Designing a helical minibinder against ribonuclease VapC

A protein surface that mixes exposed hydrocarbon with charged groups poses an awkward problem. A binder gains by covering the nonpolar patches, but it risks stripping water from nearby charges without offering them a partner. The site considered here, on the bacterial ribonuclease VapC, is such a surface: mostly helical, with leucine, phenylalanine, isoleucine and methionine lying among acidic side chains. Every structure and every change in binding described here is a computed prediction, not a measurement.

The target sequence is: MATKVIDSWALMALFNEEPAADAVEKLLHAATAGRHDLLMTVVNWGEIYYTALRRGGDASAKAIAADIAQMPITLVPIESSNLDFVRQAAVFKATKKLSYADCFAAALAKLRKAELVTGDKEFSAVERDIKINWLETSRA

The starting binder, 89 residues long, is: SREAKVLTLFLSLVRIRQQLFRLLGNARDPDVPVNVDEATAKLEKLMARFDEVMAGYDGEPKLVGLIQAIREVIEETKEAIKQRKKSQQ

The predicted pose of the binder on its target:
């Protein structure tokens, strides 16, 4: 059973009805059916949360958190007992033009030998390091 | 399967509610310019989507709370657009 990583861009595409929304829904169905494990870092969860908080306040943020909790997504923590994860993210930050949040998503994909599912073009900086499954970014 | 059908309904409802929250938040924020006709059209499309999803609803108890929350956000959004229209007159 394959392991896949999604970032905040992917889930926001679903919530915002962007062109990738249907592809993300299919990804969630496949995870529920047991066809793959679907992971997301707690940093990406936080990005979704603060975006919802900024746009719709406490009620919106709490609603989206409850929605994510019911999705077939495993949240991956950042713990001091596992510095290998943080170290890999730091290596990407030092050597690539990526935000630190993106570096954690890339590091997770690398360490778990998982493909990263995203439409965020900034991840082209790590295409030689991890497998990326590119989501659609514009309507055909 | 039953699980797949419930997930489809759940995700459809979640996508509608998030669009409603976005619309409501814009309508309530005095710093955000809102075209009332456009906002009304967006609300009507979301209500039509909700009705369509509800036509396929089979009474799954796990979704009752989410469905009620959507009905409430629809009414709040209607009121927010109404207040924005009054403030622009």
């Amino acid at each position: 059973m394959a392991t896949k990583v999604i970032d905040s861009w992917a889930l926001m595409a679903l919530f915002n009805e962007e062109p990738a929304a249907d592809a993300v829904e299919k990804l969630l169905h496949a995870a529920t059916a047991g066809r793959h494990d679907l992971l997301m870092t707690v940093v990406n969860w936080g990005e979704i949360y603060y975006t919802a908080l900024r746009r719709g306040g406490d009620a919106s943020a709490k609603a989206i958190a409850a929605d994510i909790a019911q999705m077939p997504i495993t949240l991956v923590p950042i713990e001091s007992s596992n510095l290998d994860f943080v170290r890999q993210a730091a290596v990407f930050k030092a050597t690539k033009k990526l935000s630190y949040a993106d570096c954690f998503a890339a590091a997770l994909a690398k360490l778990r030998k998982a493909e990263l599912v995203t439409g965020d073009k900034e991840f082209s900086a790590v295409e030689r390091d991890i497998k990326i499954n590119w989501l659609e970014t514009s309507r055909a | 399967s039953r699980e797949a059908k419930v997930l489809t309904l759940f995700l459809s409802l979640v996508r509608i509610r998030q669009q409603l929250f976005r619309l409501l938040g814009n309508a309530r924020d005095p710093d955000v310019p809102v075209n009332v006709d456009e906002a009304t059209a967006k609300l009507e499309k979301l209500m039509a989507r909700f009705d369509e999803v509800m036509a396929g609803y089979d009474g799954e108890p796990k979704l009752v709370g989410l469905i009620q929350a959507i009905r409430e956000v629809i009414e709040e959004t209607k009121e927010a657009i109404k207040q924005r229209k009054k403030s622009q007159q």

The binder lays its first helix across the site, and its second helix contributes Arg49. Each round is compared with the reference, meaning the best design so far, and mutations carry forward only when they improve on it.

Round 1 puts asparagine in place of the binder's Phe10 and tyrosine in place of Phe21, and predicted affinity decreases. Phe10 lies against the target's Asp67, Gln70 and Met71, whereas asparagine only grazes Gln70. Further along the first helix, Tyr21 keeps the contact with target Ala63 and adds Ala59 and Ser60. The salt bridge from binder Arg49 to target Glu17 disappears. Lost packing at position 10 is a plausible cause, but the paired mutations cannot be judged separately.

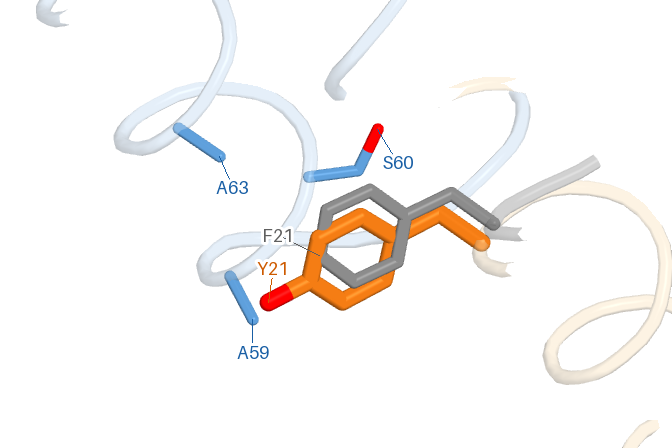
Tyrosine in place of Phe21 beside target Ala59, Ser60 and Ala63, with the old side chain gray, the new one orange and the target's residues blue. Throughout, dashed lines are the polar contacts of just the one model drawn; some don't hold up in repeat predictions, and the text doesn't count them.

In round 2, with tyrosine in place of Phe10, the design is predicted to bind worse. The tyrosine hydrogen-bonds to the side chain and backbone of target Asp67 and still touches Gln70, but no longer rests on Met71. New hydrogen bonds need not be a net gain, because the groups involved must first give up bonds to water. Here they apparently fail to repay the lost nonpolar contact.

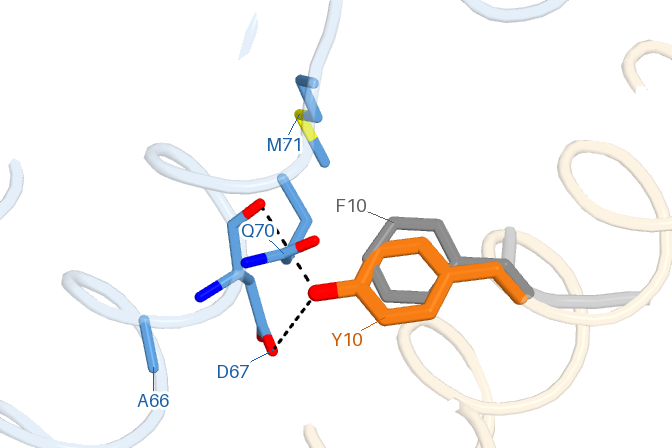
Tyrosine in place of Phe10, with target Asp67, Gln70 and Met71.

Round 3 tries asparagine in place of the binder's Leu11, and the modelled interface deteriorates sharply. Leucine sits against the target's Glu25 and Leu28, while asparagine retains only Glu25. The two side chains are similar in size, so the likely trouble is a polar amide where hydrocarbon used to meet hydrocarbon.

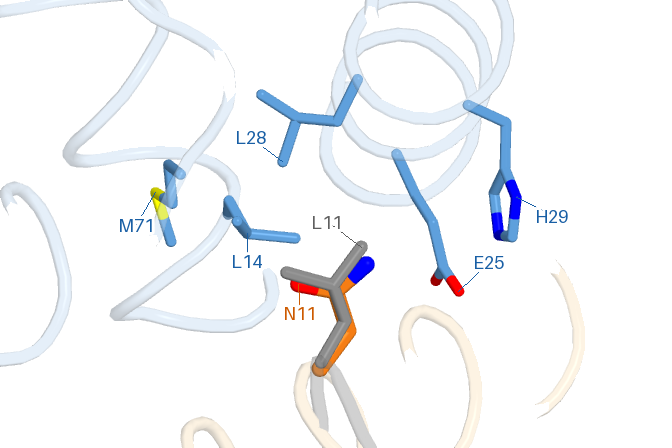
Asparagine in place of Leu11, near target Glu25, Leu28 and Met71.

Glutamate in place of the binder's Phe10, in round 4, is predicted to be deleterious. Contact with target Asp67 and Met71 goes, leaving a faint touch on Gln70, and the new negative charge may also be unwelcome near Asp67. Asparagine, tyrosine and glutamate all lose Met71, which suggests that this spot suits a wholly nonpolar ring.

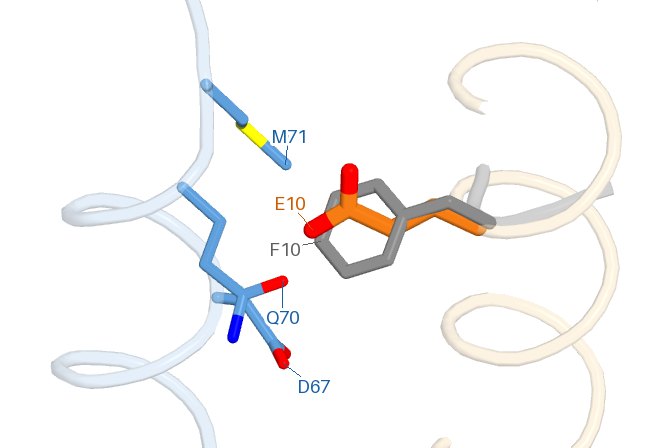
Glutamate in place of Phe10, with target Asp67, Gln70 and Met71.

Round 5 puts alanine in place of the binder's Val14, and predicted affinity increases. Valine touches target Phe15 and Asp67, and alanine only Asp67, but its neighbors gain. Binder Arg15 and Gln18 form hydrogen bonds to the backbone of target Leu14 and Ser60, respectively, and binder Arg17 meets target Ala63. In exchange, Arg15 loses its salt bridge to target Asp22, and binder Gln19 its packing against target Glu17. A smaller side chain may let the helix settle more comfortably. The Ala14 design becomes the reference.

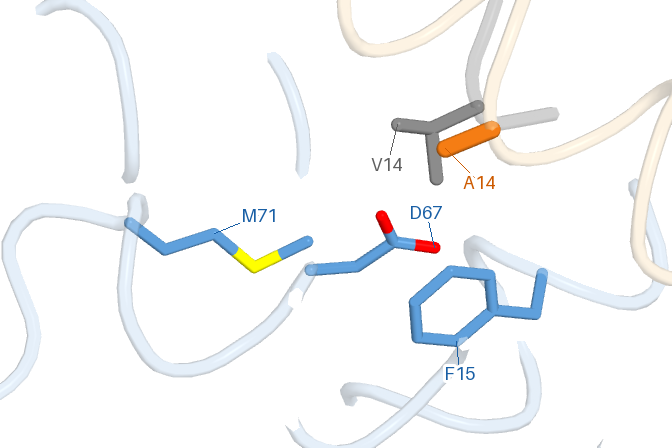
Alanine in place of Val14, with target Phe15, Asp67 and Met71.

With glutamine in place of Phe21 in round 6, the binder is predicted to bind worse. In the reference the ring covers target Ala59 and Ser60, whereas glutamine reaches only Ser60. Binder Gln18, a helical turn away, also loses its hydrogen bonds to that serine, so the ring may help hold its polar neighbor in position.

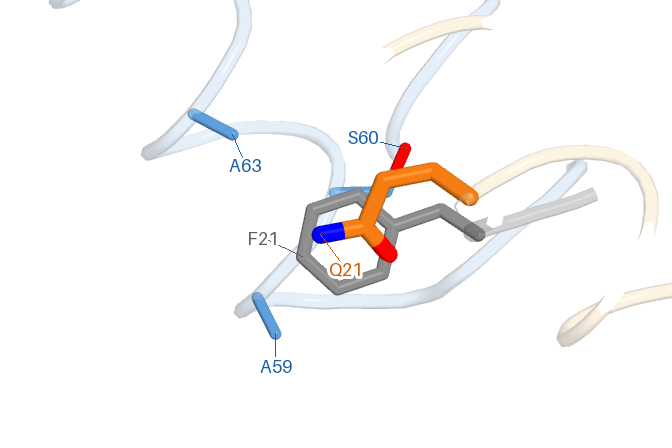
Glutamine in place of Phe21, beside target Ala59, Ser60 and Ala63.

Round 7 introduces arginine in place of the binder's Leu11, and predicted affinity decreases greatly. Leucine's fit against target Glu25 and Leu28 gives way to a model too uncertain for contacts to be read. One might expect arginine to pair with Glu25, but a long, charged side chain is probably a poor substitute beside Leu28.

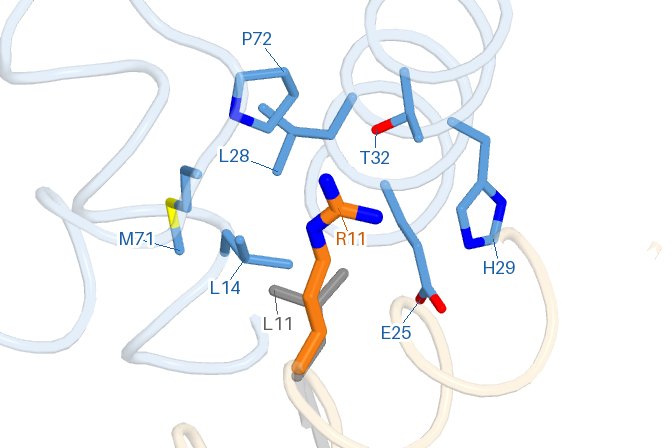
Arginine in place of Leu11, near target Glu25, Leu28, His29 and Met71.

Leucine in place of the binder's Gln19, the mutation in round 8, is predicted to be neutral. A hydrogen bond to target Glu17 is exchanged for packing against the same residue. The trade appears about even, and the reference keeps its glutamine.

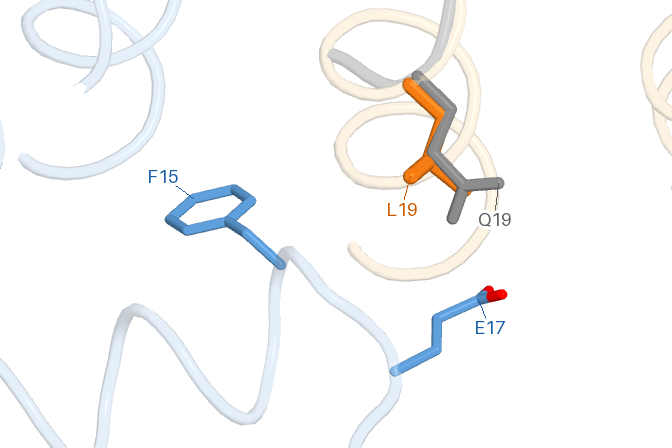
Leucine in place of Gln19, with target Phe15 and Glu17.

In round 9, glutamate in place of the binder's Leu7 leaves predicted affinity essentially unchanged. Leucine, near the start of the helix, leans on target Leu28 and His29. Glutamate instead lies against His29 and Thr32 and hydrogen-bonds to them. Polar contacts seem able to stand in for nonpolar ones here, but with no advantage, so Leu7 stays.

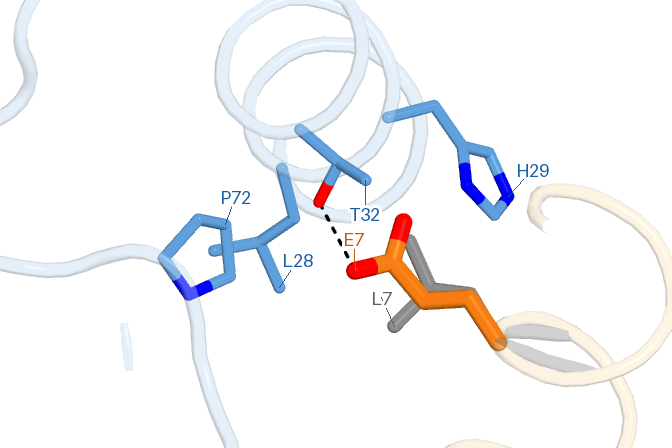
Glutamate in place of Leu7, with target Leu28, His29 and Thr32.

Round 10 puts glycine in place of Leu11, and the binder is predicted to bind far worse. No side chain remains to meet target Glu25 and Leu28, and no reliable bound arrangement emerges. Glycine also tends to loosen helices. Since polar, charged and minimal replacements all fare so poorly, the simplest inference is that position 11 needs nonpolar bulk.

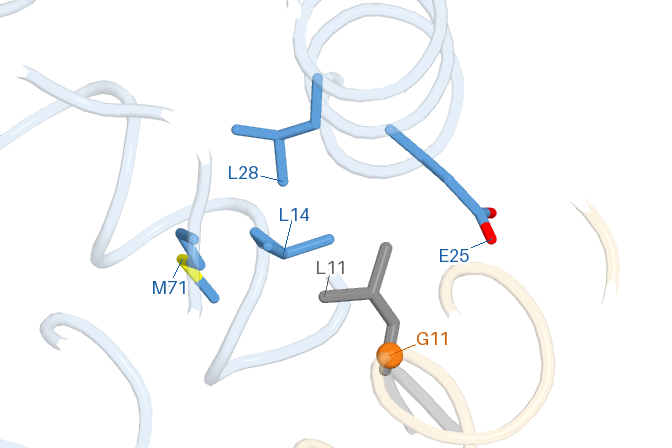
Glycine in place of Leu11, near target Leu14, Glu25, Leu28 and Met71.

Round 11 combines glutamine in place of the binder's Leu9 with glutamine in place of Arg49, and the modelled interface improves. Position 9 has no lasting contact with the target before or after. On the second helix, Gln49 merely brushes target Glu17, where arginine makes a salt bridge. Elsewhere, binder Thr8 gains a hydrogen bond to target Glu25, Leu11 reaches target Met71, and Gln19 bonds to the backbone of target Phe15, while binder Arg15 lets go of target Leu14 and Glu25. These mixed changes do not clearly explain the gain, and neither mutation can take the credit alone. Both pass into the reference, joining Ala14.

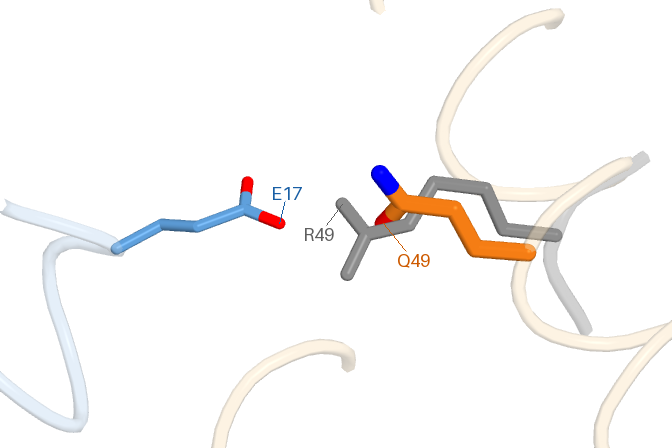
Glutamine in place of Arg49, beside target Glu17.

In round 12, with arginine in place of the binder's Ala14 and lysine in place of Arg15, predicted affinity decreases steeply. Where alanine simply touches target Asp67, Arg14 forms a salt bridge with it, lies against target Phe15 and bonds to that residue's backbone. Lys15 pairs with target Glu25, abandoning arginine's contacts with target Phe15 and Glu17. The whole binder shifts, and its Thr8, Leu11 and Arg17 lose their respective contacts with target Glu25, Met71 and Ala63. Crowding at position 14 would fit the earlier preference for alanine over valine, although the lysine may share the blame.

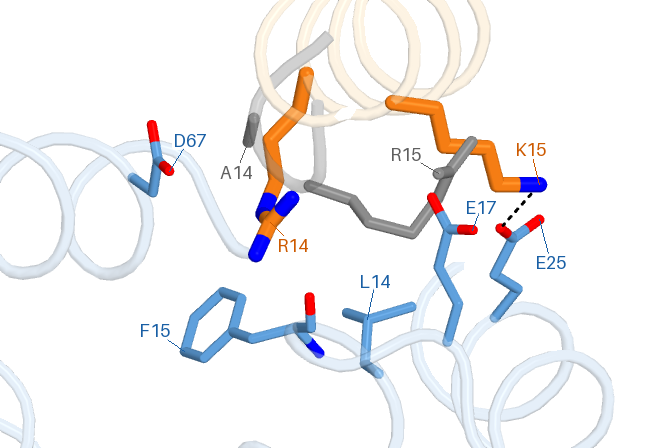
Arginine in place of Ala14 and lysine in place of Arg15, with target Phe15, Glu17, Glu25 and Asp67.

Round 13 tries proline in place of Arg22, and the binder is predicted to bind about as well as before. Arginine hydrogen-bonds to target Asn16 but also brings its positive charge close to target Arg55. Proline still touches Arg55, with neither the bond nor the repulsion. Relief of that repulsion may offset the lost bond and proline's usual cost in a helix. The reference retains Arg22.

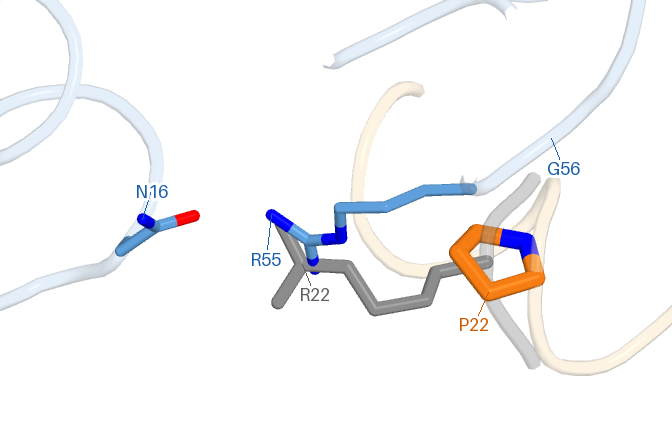
Proline in place of Arg22, near target Asn16, Arg55 and Gly56.

Histidine in place of the binder's Gly25, in round 14, is predicted to be beneficial. Glycine makes no consistent contact, whereas the histidine ring rests against target Arg55 and Gly56, at the end of a target helix. The other contacts hold, so the gain probably comes from extending the interface, perhaps helped by a steadier binder helix. His25 joins the reference.

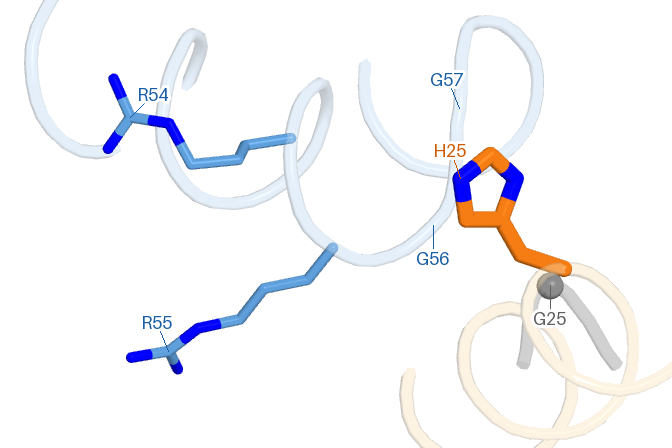
Histidine in place of Gly25, with target Arg54, Arg55, Gly56 and Gly57.

Round 15 puts leucine in place of the binder's Gln18, and the modelled interface deteriorates. Both residues fit against target Phe15 and Ile64, but only glutamine hydrogen-bonds to the side chain and backbone of target Ser60. With the packing preserved, those bonds are the likely difference. A polar group can be valuable among hydrophobic neighbors when it has a well-placed partner.

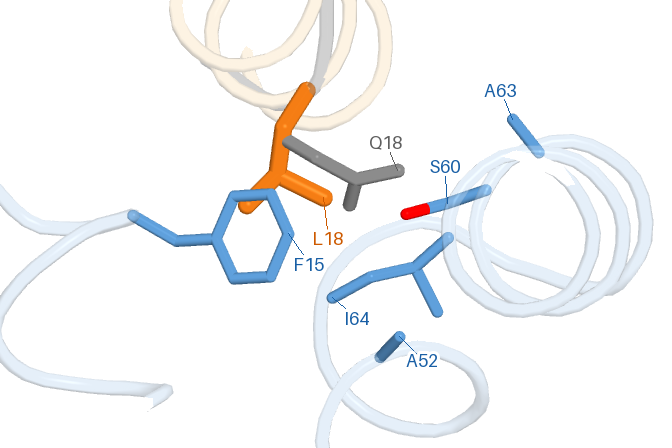
Leucine in place of Gln18, with target Phe15, Ser60 and Ile64.

Round 16 pairs proline in place of the binder's Arg15 with glycine in place of Gln18, and the design is predicted to bind much worse. Proline still touches target Phe15 and Glu17 but cannot make arginine's salt bridge to Glu17. Glycine gives up glutamine's hold on target Phe15, Ser60 and Ile64, and binder Ala14 parts from target Asp67. Both new residues also tend to destabilize helices, so the damage may be structural as well as local, and it cannot be divided between them.

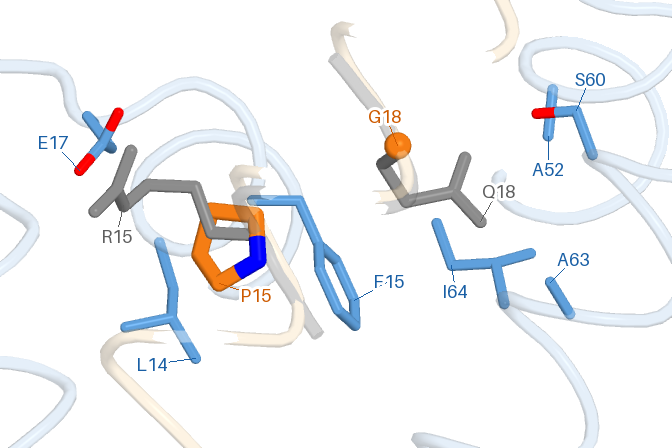
Proline in place of Arg15 and glycine in place of Gln18, with target Phe15, Glu17, Ser60 and Ile64.

The best design overall is the reference from round 14, with glutamine in place of Leu9, alanine in place of Val14, histidine in place of Gly25 and glutamine in place of Arg49. It is predicted to bind far better than the starting binder, and its interface is modelled with confidence.

Its sequence is: SREAKVLTQFLSLARIRQQLFRLLHNARDPDVPVNVDEATAKLEKLMAQFDEVMAGYDGEPKLVGLIQAIREVIEETKEAIKQRKKSQQ

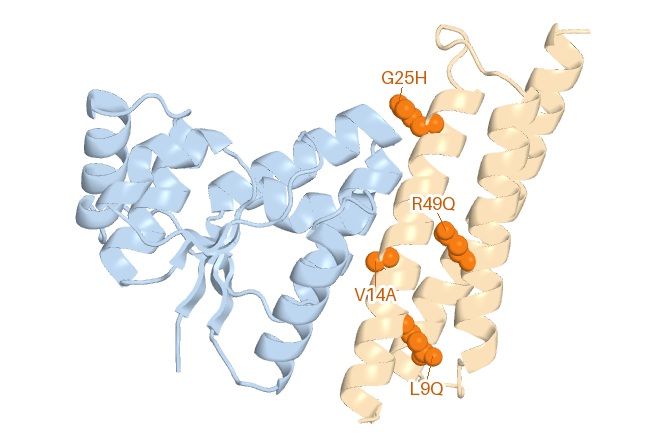
The whole final complex, with the target pale blue, the binder pale orange and the side chains that differ from the start as orange spheres.

Against this face of VapC, the predictions favor a helix with nonpolar anchors and well-partnered polar groups. Binder Leu11, against target Leu28 and Glu25, is the most sensitive position tested alone. Phenylalanine is favored at binder position 10, over target Asp67, Gln70 and Met71, and at 21, over target Ala59, Ser60 and Ala63. Between them, position 14 does best with a small residue, and 18 with a glutamine that both packs and bonds to target Ser60. Histidine at 25 extends the contact to target Arg55 and Gly56. The best design also pairs binder Arg15 with target Glu17 and binder Arg17 with target Asp67, though neither arginine is tested on its own, and its glutamines at 9 and 49 are supported only as a pair.

Binder positions 7, 19 and 22 each tolerate the substitution tried. The predictions argue against polar replacements for Phe10, a polar, charged or absent side chain at 11, and loss of the ring at 21 or the amide at 18. With less certainty, because the mutations come in pairs, they also disfavor a long side chain at 14 and helix-breaking residues at 15 and 18, in the middle of the binding helix.